# Side chains at the interface of a minibinder and a phosphoesterase

Our target was a phosphoesterase from Bacteroidota, and our site was the end of one of its helices, together with neighbouring loops and a bit of strand.

Here is the target sequence: MKKIGLLSDTHNWWDEKFAKYFSDCDEIWHAGDIGSMELALKFEALGKPFRAVYGNIDDSRVRAAYPETLRFTLEGVDVFMIHIGGSPGRYERKVQSILLMNPPKLFITGHSHILKVIFDKKINGLFINPGAAGKYGIHKVRTLLKFNLSEGNISDLDVIELHDES

And here is the starting design, a helical minibinder of 81 residues: SGLKDNGGYDPRLVRKVLRQLKGRVRMAREDAKESPEEAAEFLEQVKEAAREYYPELSPEFIEKIFDEAIAEVDAELAAAQ

Folding the sequences together gives this model.
């Protein structure tokens, strides 16, 4: 079993609560729009495997360090992660053929800043957008996700809401 | 299999594509129990996706692999009844 901490769209905003809530995770995944290489290095410094893709706001340093897409299997779960992937019923054209021909069990995107966790019957897999973890944007509620991977299954998904203390 | 000459393509590639398309056909056959029209539309989308995902294969040969996938899945389902 592996416990995963998932976030997206930090937009160069570091929150010490990221380290706190992910302290019991085996891996940390970032679905893009990290914001800077300095912020990515803060995640790397936590001493856990850090899997990330770059997003549309990320500069050349971040894009050199992280790929546009990730495809991997962990605990028997086939994972596909890309920052701009769309959502069920409205997948981006660049990923649509991949999703239909080689569907993952877990498809992760970011970009929209809209938290969504939904099973997509057309890919026979779980779609996740973890929402935005960073403070920048029009949304007042920031989110993190935690879940378990074990023996080909995704379980115990927990949504952590980060509230502004103003 | 109905793809005995593999269309002159690498047999490993043809078997991989056939396996992938059979998975999508099985999903469509299950969905057709509730909505045959949506299942048919889904399979047309799968065929289009296959052409984009495997540009190294001719569209005509992709069609042949797709037809074989349907035949094999339908035979498997008939044998299981």
């Amino acid at each position: 079993m592996k416990k995963i901490g998932l976030l997206s769209d930090t937009h160069n905003w570091w929150d010490e609560k990221f380290a706190k809530y992910f302290s019991d995770c085996d891996e940390i995944w970032h679905a893009g729009d990290i914001g800077s290489m300095e912020l990515a290095l803060k995640f790397e410094a936590l001493g856990k495997p850090f899997r990330a893709v770059y997003g549309n706001i990320d500069d050349s340093r971040v894009r050199a360090a992280y790929p546009e897409t990730l495809r991997f299997t962990l605990e028997g779960v086939d994972v596909f992660m890309i920052h701009i992937g769309g959502s069920p019923g409205r997948y981006e054209r660049k990923v649509q053929s991949i999703l239909l021909m080689n569907p993952p069990k877990l498809f992760i995107t970011g970009h929209s800043h809209i938290l969504k966790v939904i099973f997509d019957k057309k890919i026979n897999g779980l779609f996740i957008n973890p929402g935005a973890a960073g403070k920048y944007g029009i949304h007042k509620v920031r989110t993190l996700l935690k879940f378990n991977l074990s023996e080909g299954n995704i379980s115990d998904l927990d949504v952590i809401e980060l509230h502004d203390e103003s | 299999s109905g793809l005995k000459d593999n269309g002159g393509y690498d047999p490993r590639l043809v078997r991989k594509v056939l396996r992938q398309l059979k998975g999508r056909v099985r999903m469509a056959r299950e969905d057709a129990k509730e909505s045959p029209e949506e299942a048919a539309e889904f399979l047309e989308q799968v065929k289009e996706a296959a052409r984009e995902y495997y540009p190294e294969l001719s569209p005509e040969f992709i069609e042949k692999i797709f037809d074989e996938a349907i035949a094999e899945v339908d035979a498997e389902l008939a044998a299981a009844q």

On the target, the helix supplied S97, I98, L99, L100 and M101, the loops supplied N102, P103, K121, K122 and I123, and the strand supplied N124. The binder faced them with its first and second helices. As we go, any residue numbered above 81 belongs to the target, and all the others belong to the binder.

The structures and binding effects are all computed, and it would take experiments to confirm them. Each mutant was built on the current lead and compared with it, beginning with the starting design.

## A50G

Let's begin in the binder's second helix, where A50 rested against the target's M101. With glycine in its place, the mutant was predicted to bind worse. There was no reliable model of the complex to inspect, but losing the methyl group probably cost both packing and helix stability.

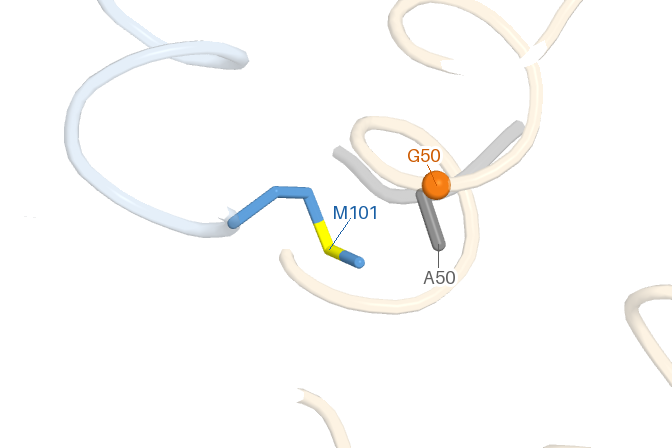
A50G beside the target's M101, with the old side chain in gray, the new one in orange and target residues in blue. These views use one predicted model apiece and draw its polar contacts as dashes; the discussion ignores those that don't recur across predictions.

## R24I and F42Y

R24, in the first helix, hydrogen-bonded to the backbone of the target's L100 and lay against P103. F42, in the second, touched L100 and K122. Substituting isoleucine and tyrosine, respectively, was predicted to be harmful, and left the binder's placement uncertain. Isoleucine cannot make arginine's side-chain hydrogen bond, although either substitution could have been responsible.

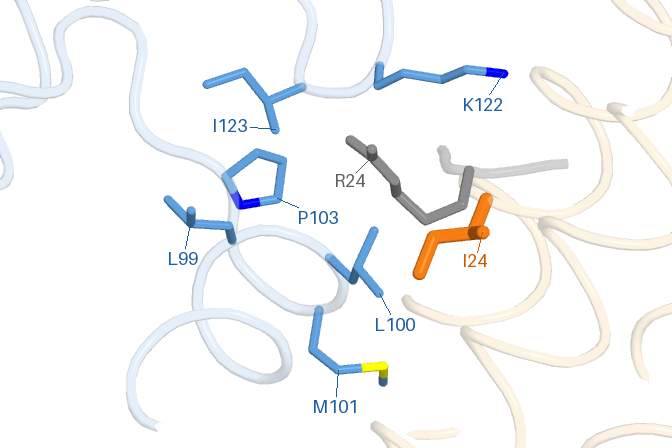
R24I near the target's L100, P103 and K122.

## R24P and A49V

This mutant put proline at the same arginine position and valine at A49, which sat in the second helix against the target's S97, L100 and M101. It was predicted to bind far worse, and no dependable complex emerged. Proline may have distorted the first helix, and valine may have crowded the interface.

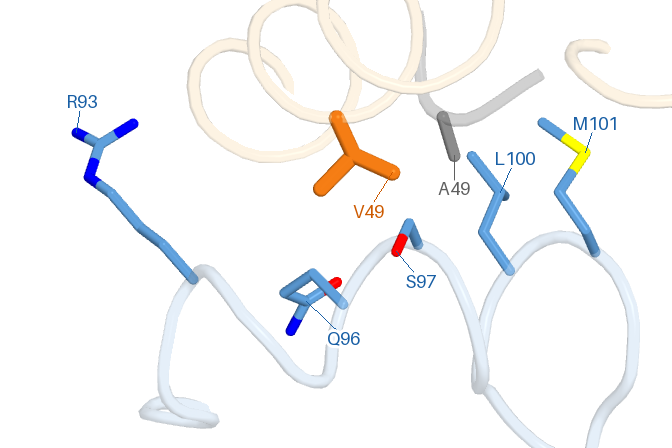
A49V, from the double mutant, near the target's S97, L100 and M101.

## A49V

Now take A49V by itself, facing those same target residues with R24 intact. This too was predicted to bind far worse, so valine needed no help from proline to do harm. The model gave no trustworthy arrangement, but the likely explanation is that the helices met too closely here to admit a branched side chain.

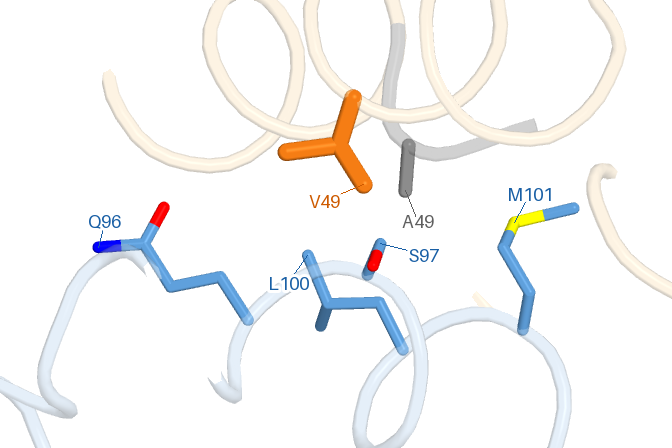
A49V with the target's Q96, S97, L100 and M101.

## Y53Q

At the end of the second helix, Y53 lay across the target's S97, I98 and M101. Changing it to glutamine was predicted to be harmful, and the starting design remained the current lead. Glutamine's contacts could not be assigned, but a polar amide was presumably a poorer partner for isoleucine and methionine than the ring had been.

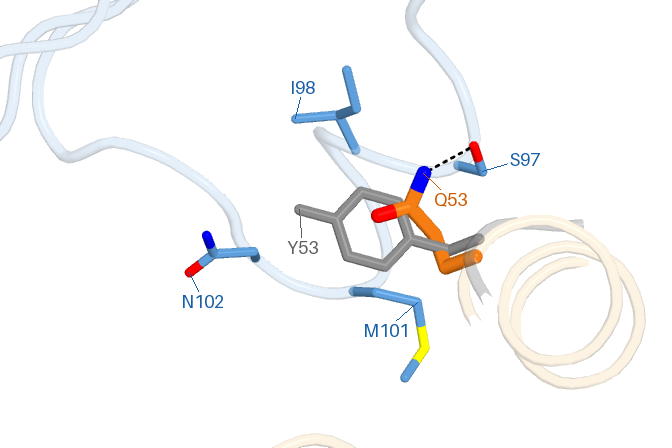
Y53Q facing the target's S97, I98, M101 and N102.

## L21A and M27V

Back in the first helix, L21 touched the target's M101, while M27 reached K122, I123 and N124. Shortened to alanine and valine, respectively, they gave a mutant that was predicted to bind better, and it became the current lead.

A21 only grazed M101, and V27 kept just K122. Elsewhere, the binder's Q20 gained a hydrogen bond to N102, Y53 also met N102, and F66 in the third helix reached M101, while A49 lost touch with it. Smaller side chains may have let the binder settle differently, though we cannot credit either substitution alone.

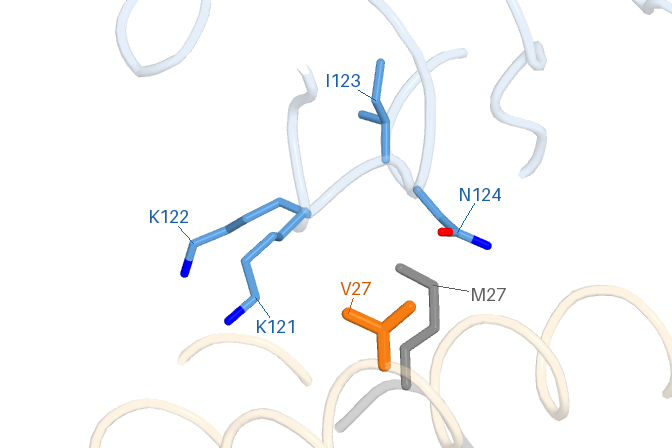
M27V alongside the target's K121, K122, I123 and N124.

## V17R and A21K

V17 and the new A21 both lay in the first helix, just brushing the target's M101. Replacing them with arginine and lysine was predicted to be very harmful. No clear binding mode appeared, plausibly because long, charged side chains were ill suited to the greasy surroundings of that methionine.

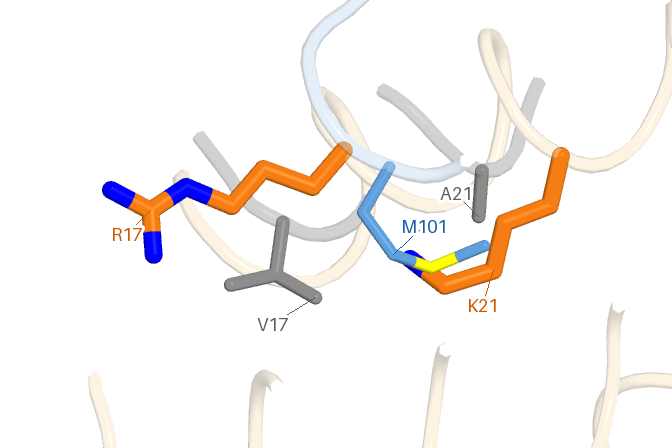
V17R and A21K around the target's M101.

## Y53L

In the current lead, Y53 touched the target's S97, I98 and M101, and also hydrogen-bonded to N102. With leucine there, the mutant was predicted to bind far better and took over as the current lead.

L53 gave up N102 but kept the other partners. The binder's R24 and V46 now pressed against M101, and E52 hydrogen-bonded to S97. Recall that glutamine was also smaller than tyrosine, so size alone would not explain this. The patch seemed to favor a side chain that was both compact and hydrophobic.

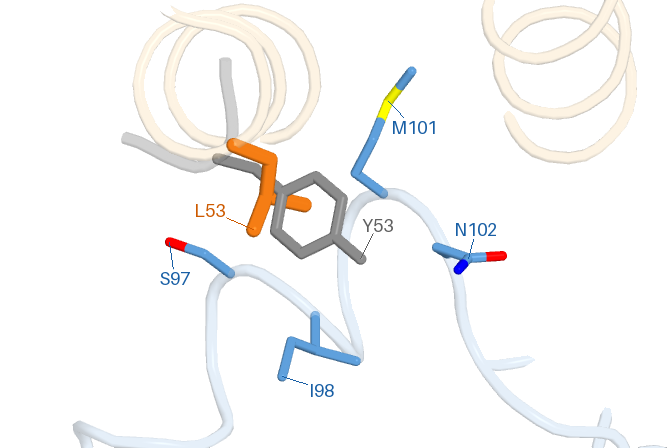
Y53L facing the target's S97, I98, M101 and N102.

## A49S and E52Y

Here serine replaced A49, which lay against the target's S97 and L100, and tyrosine replaced E52, the hydrogen-bond partner of S97. The pair was predicted to bind far worse, with no convincing placement on the target. A buried hydroxyl, a lost hydrogen bond or an ill-fitting ring could each have contributed.

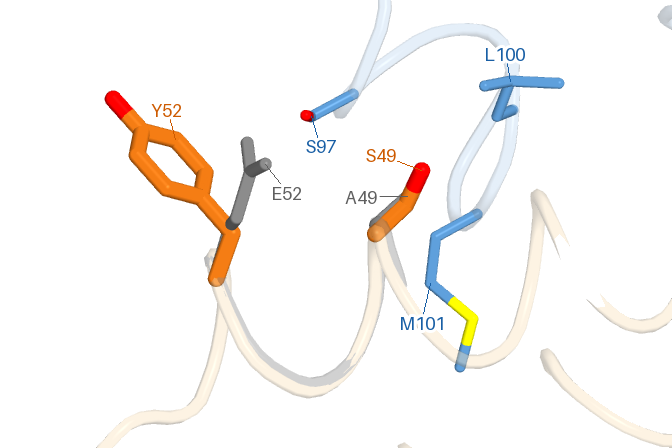
A49S and E52Y, laid onto the earlier design's pose, with the target's S97, L100 and M101.

## R24I

By this point, R24 lay along the target's M101 and P103 and hydrogen-bonded to the backbone of K122. Isoleucine, now tried alone, was predicted to be very harmful. Its contacts were uncertain, but a short hydrocarbon branch probably could not replace arginine's combination of reach and a hydrogen-bonding tip.

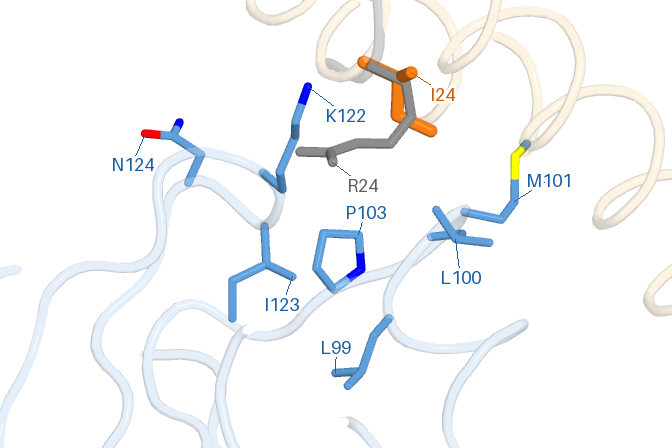
R24I, overlaid on the earlier design's pose, near the target's M101, P103 and K122.

## E30R and L53S

E30, in the first helix, had no consistent partner on the target, whereas L53 covered S97, I98 and M101. With arginine at 30 and serine at 53, the mutant was predicted to bind worse.

R30 leaned on the target's K121 and hydrogen-bonded to its backbone, but S53 scarcely reached S97 and M101. The bond from Q20 to N102 disappeared, as did the contact between V46 and M101. The lost hydrophobic packing probably outweighed anything gained at the edge.

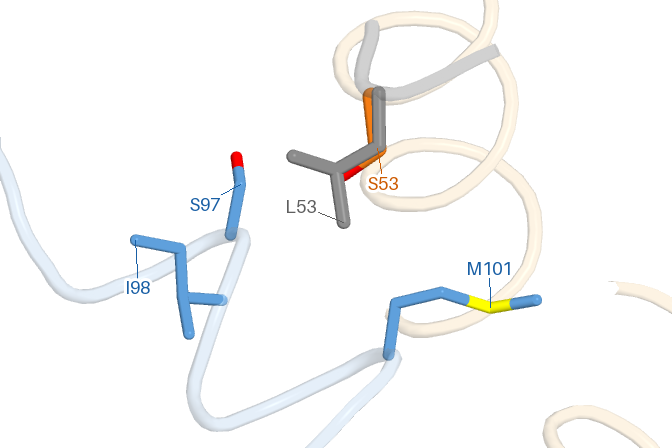
L53S opposite the target's S97, I98 and M101.

## A50V

We return to A50, still against the target's M101, this time with valine. The substitution was predicted to be very harmful, and the complex could not be modelled with confidence. Set this beside glycine, and the position seemed to have use for a methyl group but little room for more.

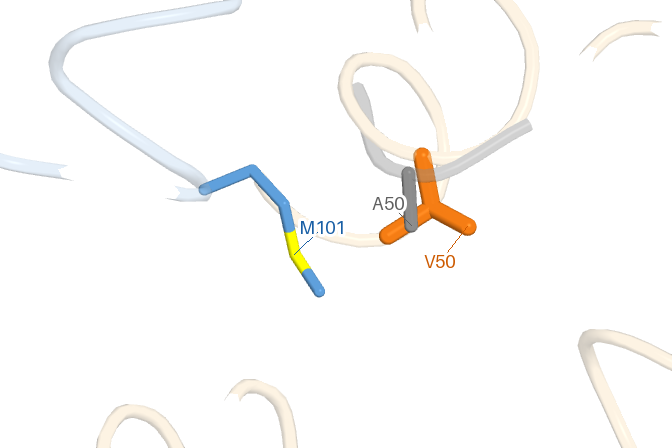
A50V next to the target's M101.

## F42Y and I70E

F42, touching the target's L100 and K122, became tyrosine, and I70, a third-helix residue with no lasting target contact, became glutamate. This mutant was predicted to bind worse.

Y42 kept L100 but lost K122, and E70 found no stable partner on the target. The hydrogen bonds from Q20 to N102 and from R24 to the K122 backbone also went. The hydroxyl may have shifted the interface, or the glutamate may have disturbed the binder's own packing.

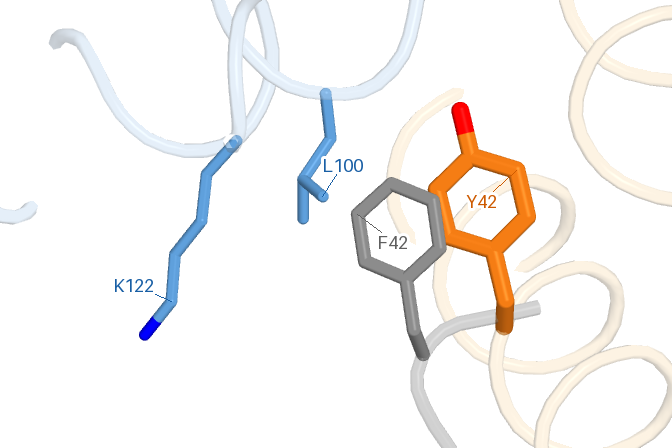
F42Y with the target's L100 and K122.

## R24L

What about leucine in place of R24, with its contacts to the target's M101, P103 and K122 backbone? The mutant was predicted to bind far worse and had no well-defined position on the target. Leucine branches differently from isoleucine and suits helices well, so the shared problem was more likely the loss of arginine's length and polar end.

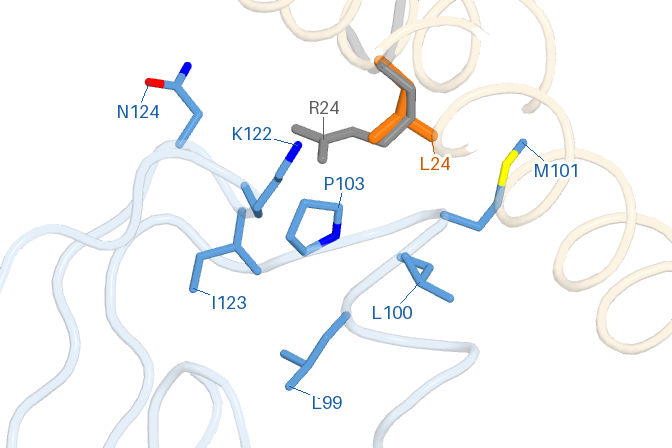
R24L, placed on the earlier design's pose, near the target's M101, P103 and K122.

## V17F and R24L

The same R24L substitution was then paired with phenylalanine at V17, which had only skimmed the target's M101. Together they were predicted to be very harmful, again without a credible complex. The added ring evidently did not make up for the arginine, though its own effect remained unknown.

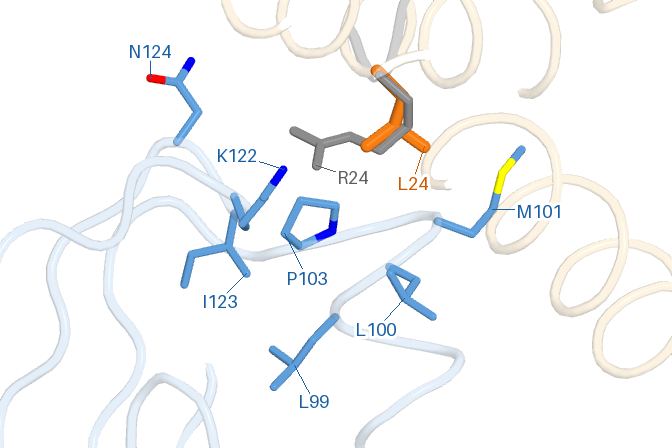
R24L from the double mutant, laid onto the earlier design's pose, with the target's L100, M101, P103 and K122.

## D31K and A49V

D31, in the first helix, formed a salt bridge with the target's K122, and A49 still touched S97 and L100. With lysine and valine in their respective places, the design was predicted to bind far worse, and its contacts were unresolved. Lysine might have repelled K122, but A49V alone had earlier been enough for a large predicted loss.

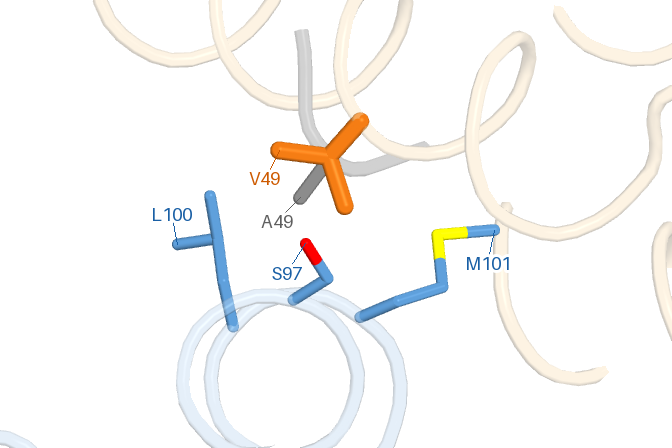
A49V against the target's S97, L100 and M101.

## V46M

V46, in the second helix, nestled against the target's L100 and M101. Methionine there was predicted to be very harmful. Without a reliable bound model we can only infer why, but since both side chains are hydrophobic, the trouble was probably extra length in a space already filled.

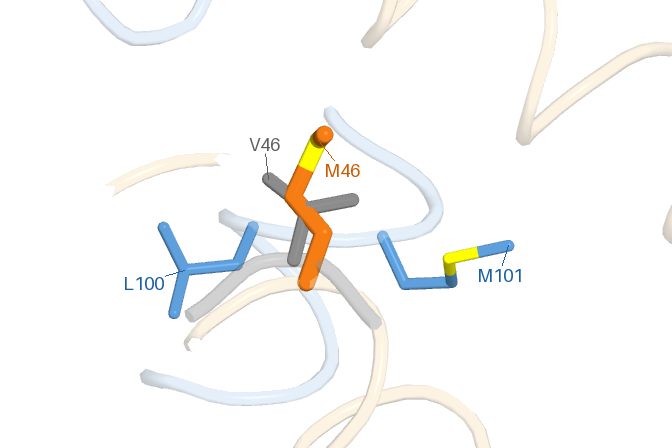
V46M beside the target's L100 and M101.

## Q20L and D31V

In the first helix, Q20 touched and hydrogen-bonded to the target's N102, while D31 paired with K122. Changing them to leucine and valine, respectively, was predicted to be helpful, and this mutant became the current lead.

L20 still lay against N102, and V31 had no persistent target contact. The binder's V27 regained a contact with K122 that had lapsed along the way, and Q45 met L100. Exposed polar pairs compete with water, so better packing may have repaid their loss, but the contacts neither fully explain the gain nor say which substitution supplied it.

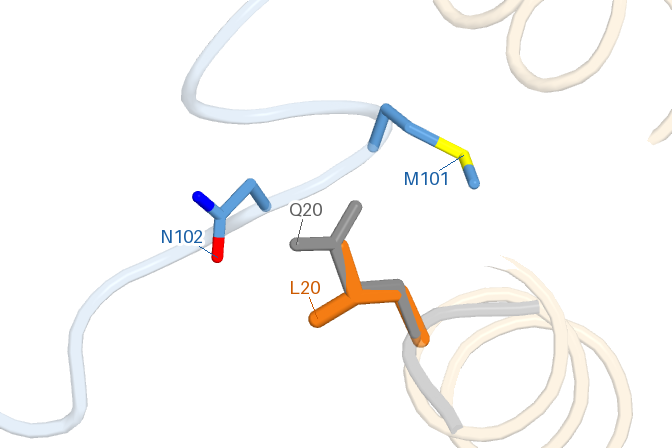
Q20L near the target's M101 and N102.

## The design with Q20L, L21A, M27V, D31V and Y53L

That mutant was the best overall. It carried these five substitutions, had a confidently modelled interface, and was predicted to bind far better than the starting design.

Here is its sequence: SGLKDNGGYDPRLVRKVLRLAKGRVRVAREVAKESPEEAAEFLEQVKEAARELYPELSPEFIEKIFDEAIAEVDAELAAAQ

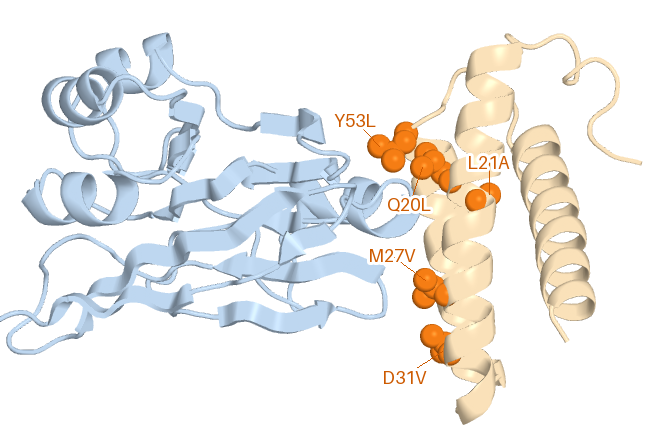
The whole final complex, with the target in pale blue, the binder in pale orange and the side chains that differ from the start as orange spheres.

So what does this target want from a binder? The predictions favored a close hydrophobic fit around its L100 and M101, supplied by the binder's F42, V46, A49, A50, L53, Y54 and F66. They preferred alanine at 49 and 50, valine over methionine at 46, and leucine over tyrosine or a polar side chain at 53. Smaller residues at 21 and 27, and hydrophobic ones at 20 and 31, were favored as pairs.

Beside that patch, the predictions favored arginine at 24, which in the final model lay along the target's M101 and P103 and hydrogen-bonded to the backbones of L100 and K122. The binder's E52 bonded to S97 and its E38 formed a salt bridge with K122, though neither was tested alone. The things to avoid, on these predictions, were replacing that arginine, adding bulk at 46, 49 or 50, putting glycine at 50, and bringing charged or polar groups into the hydrophobic packing around the target's M101.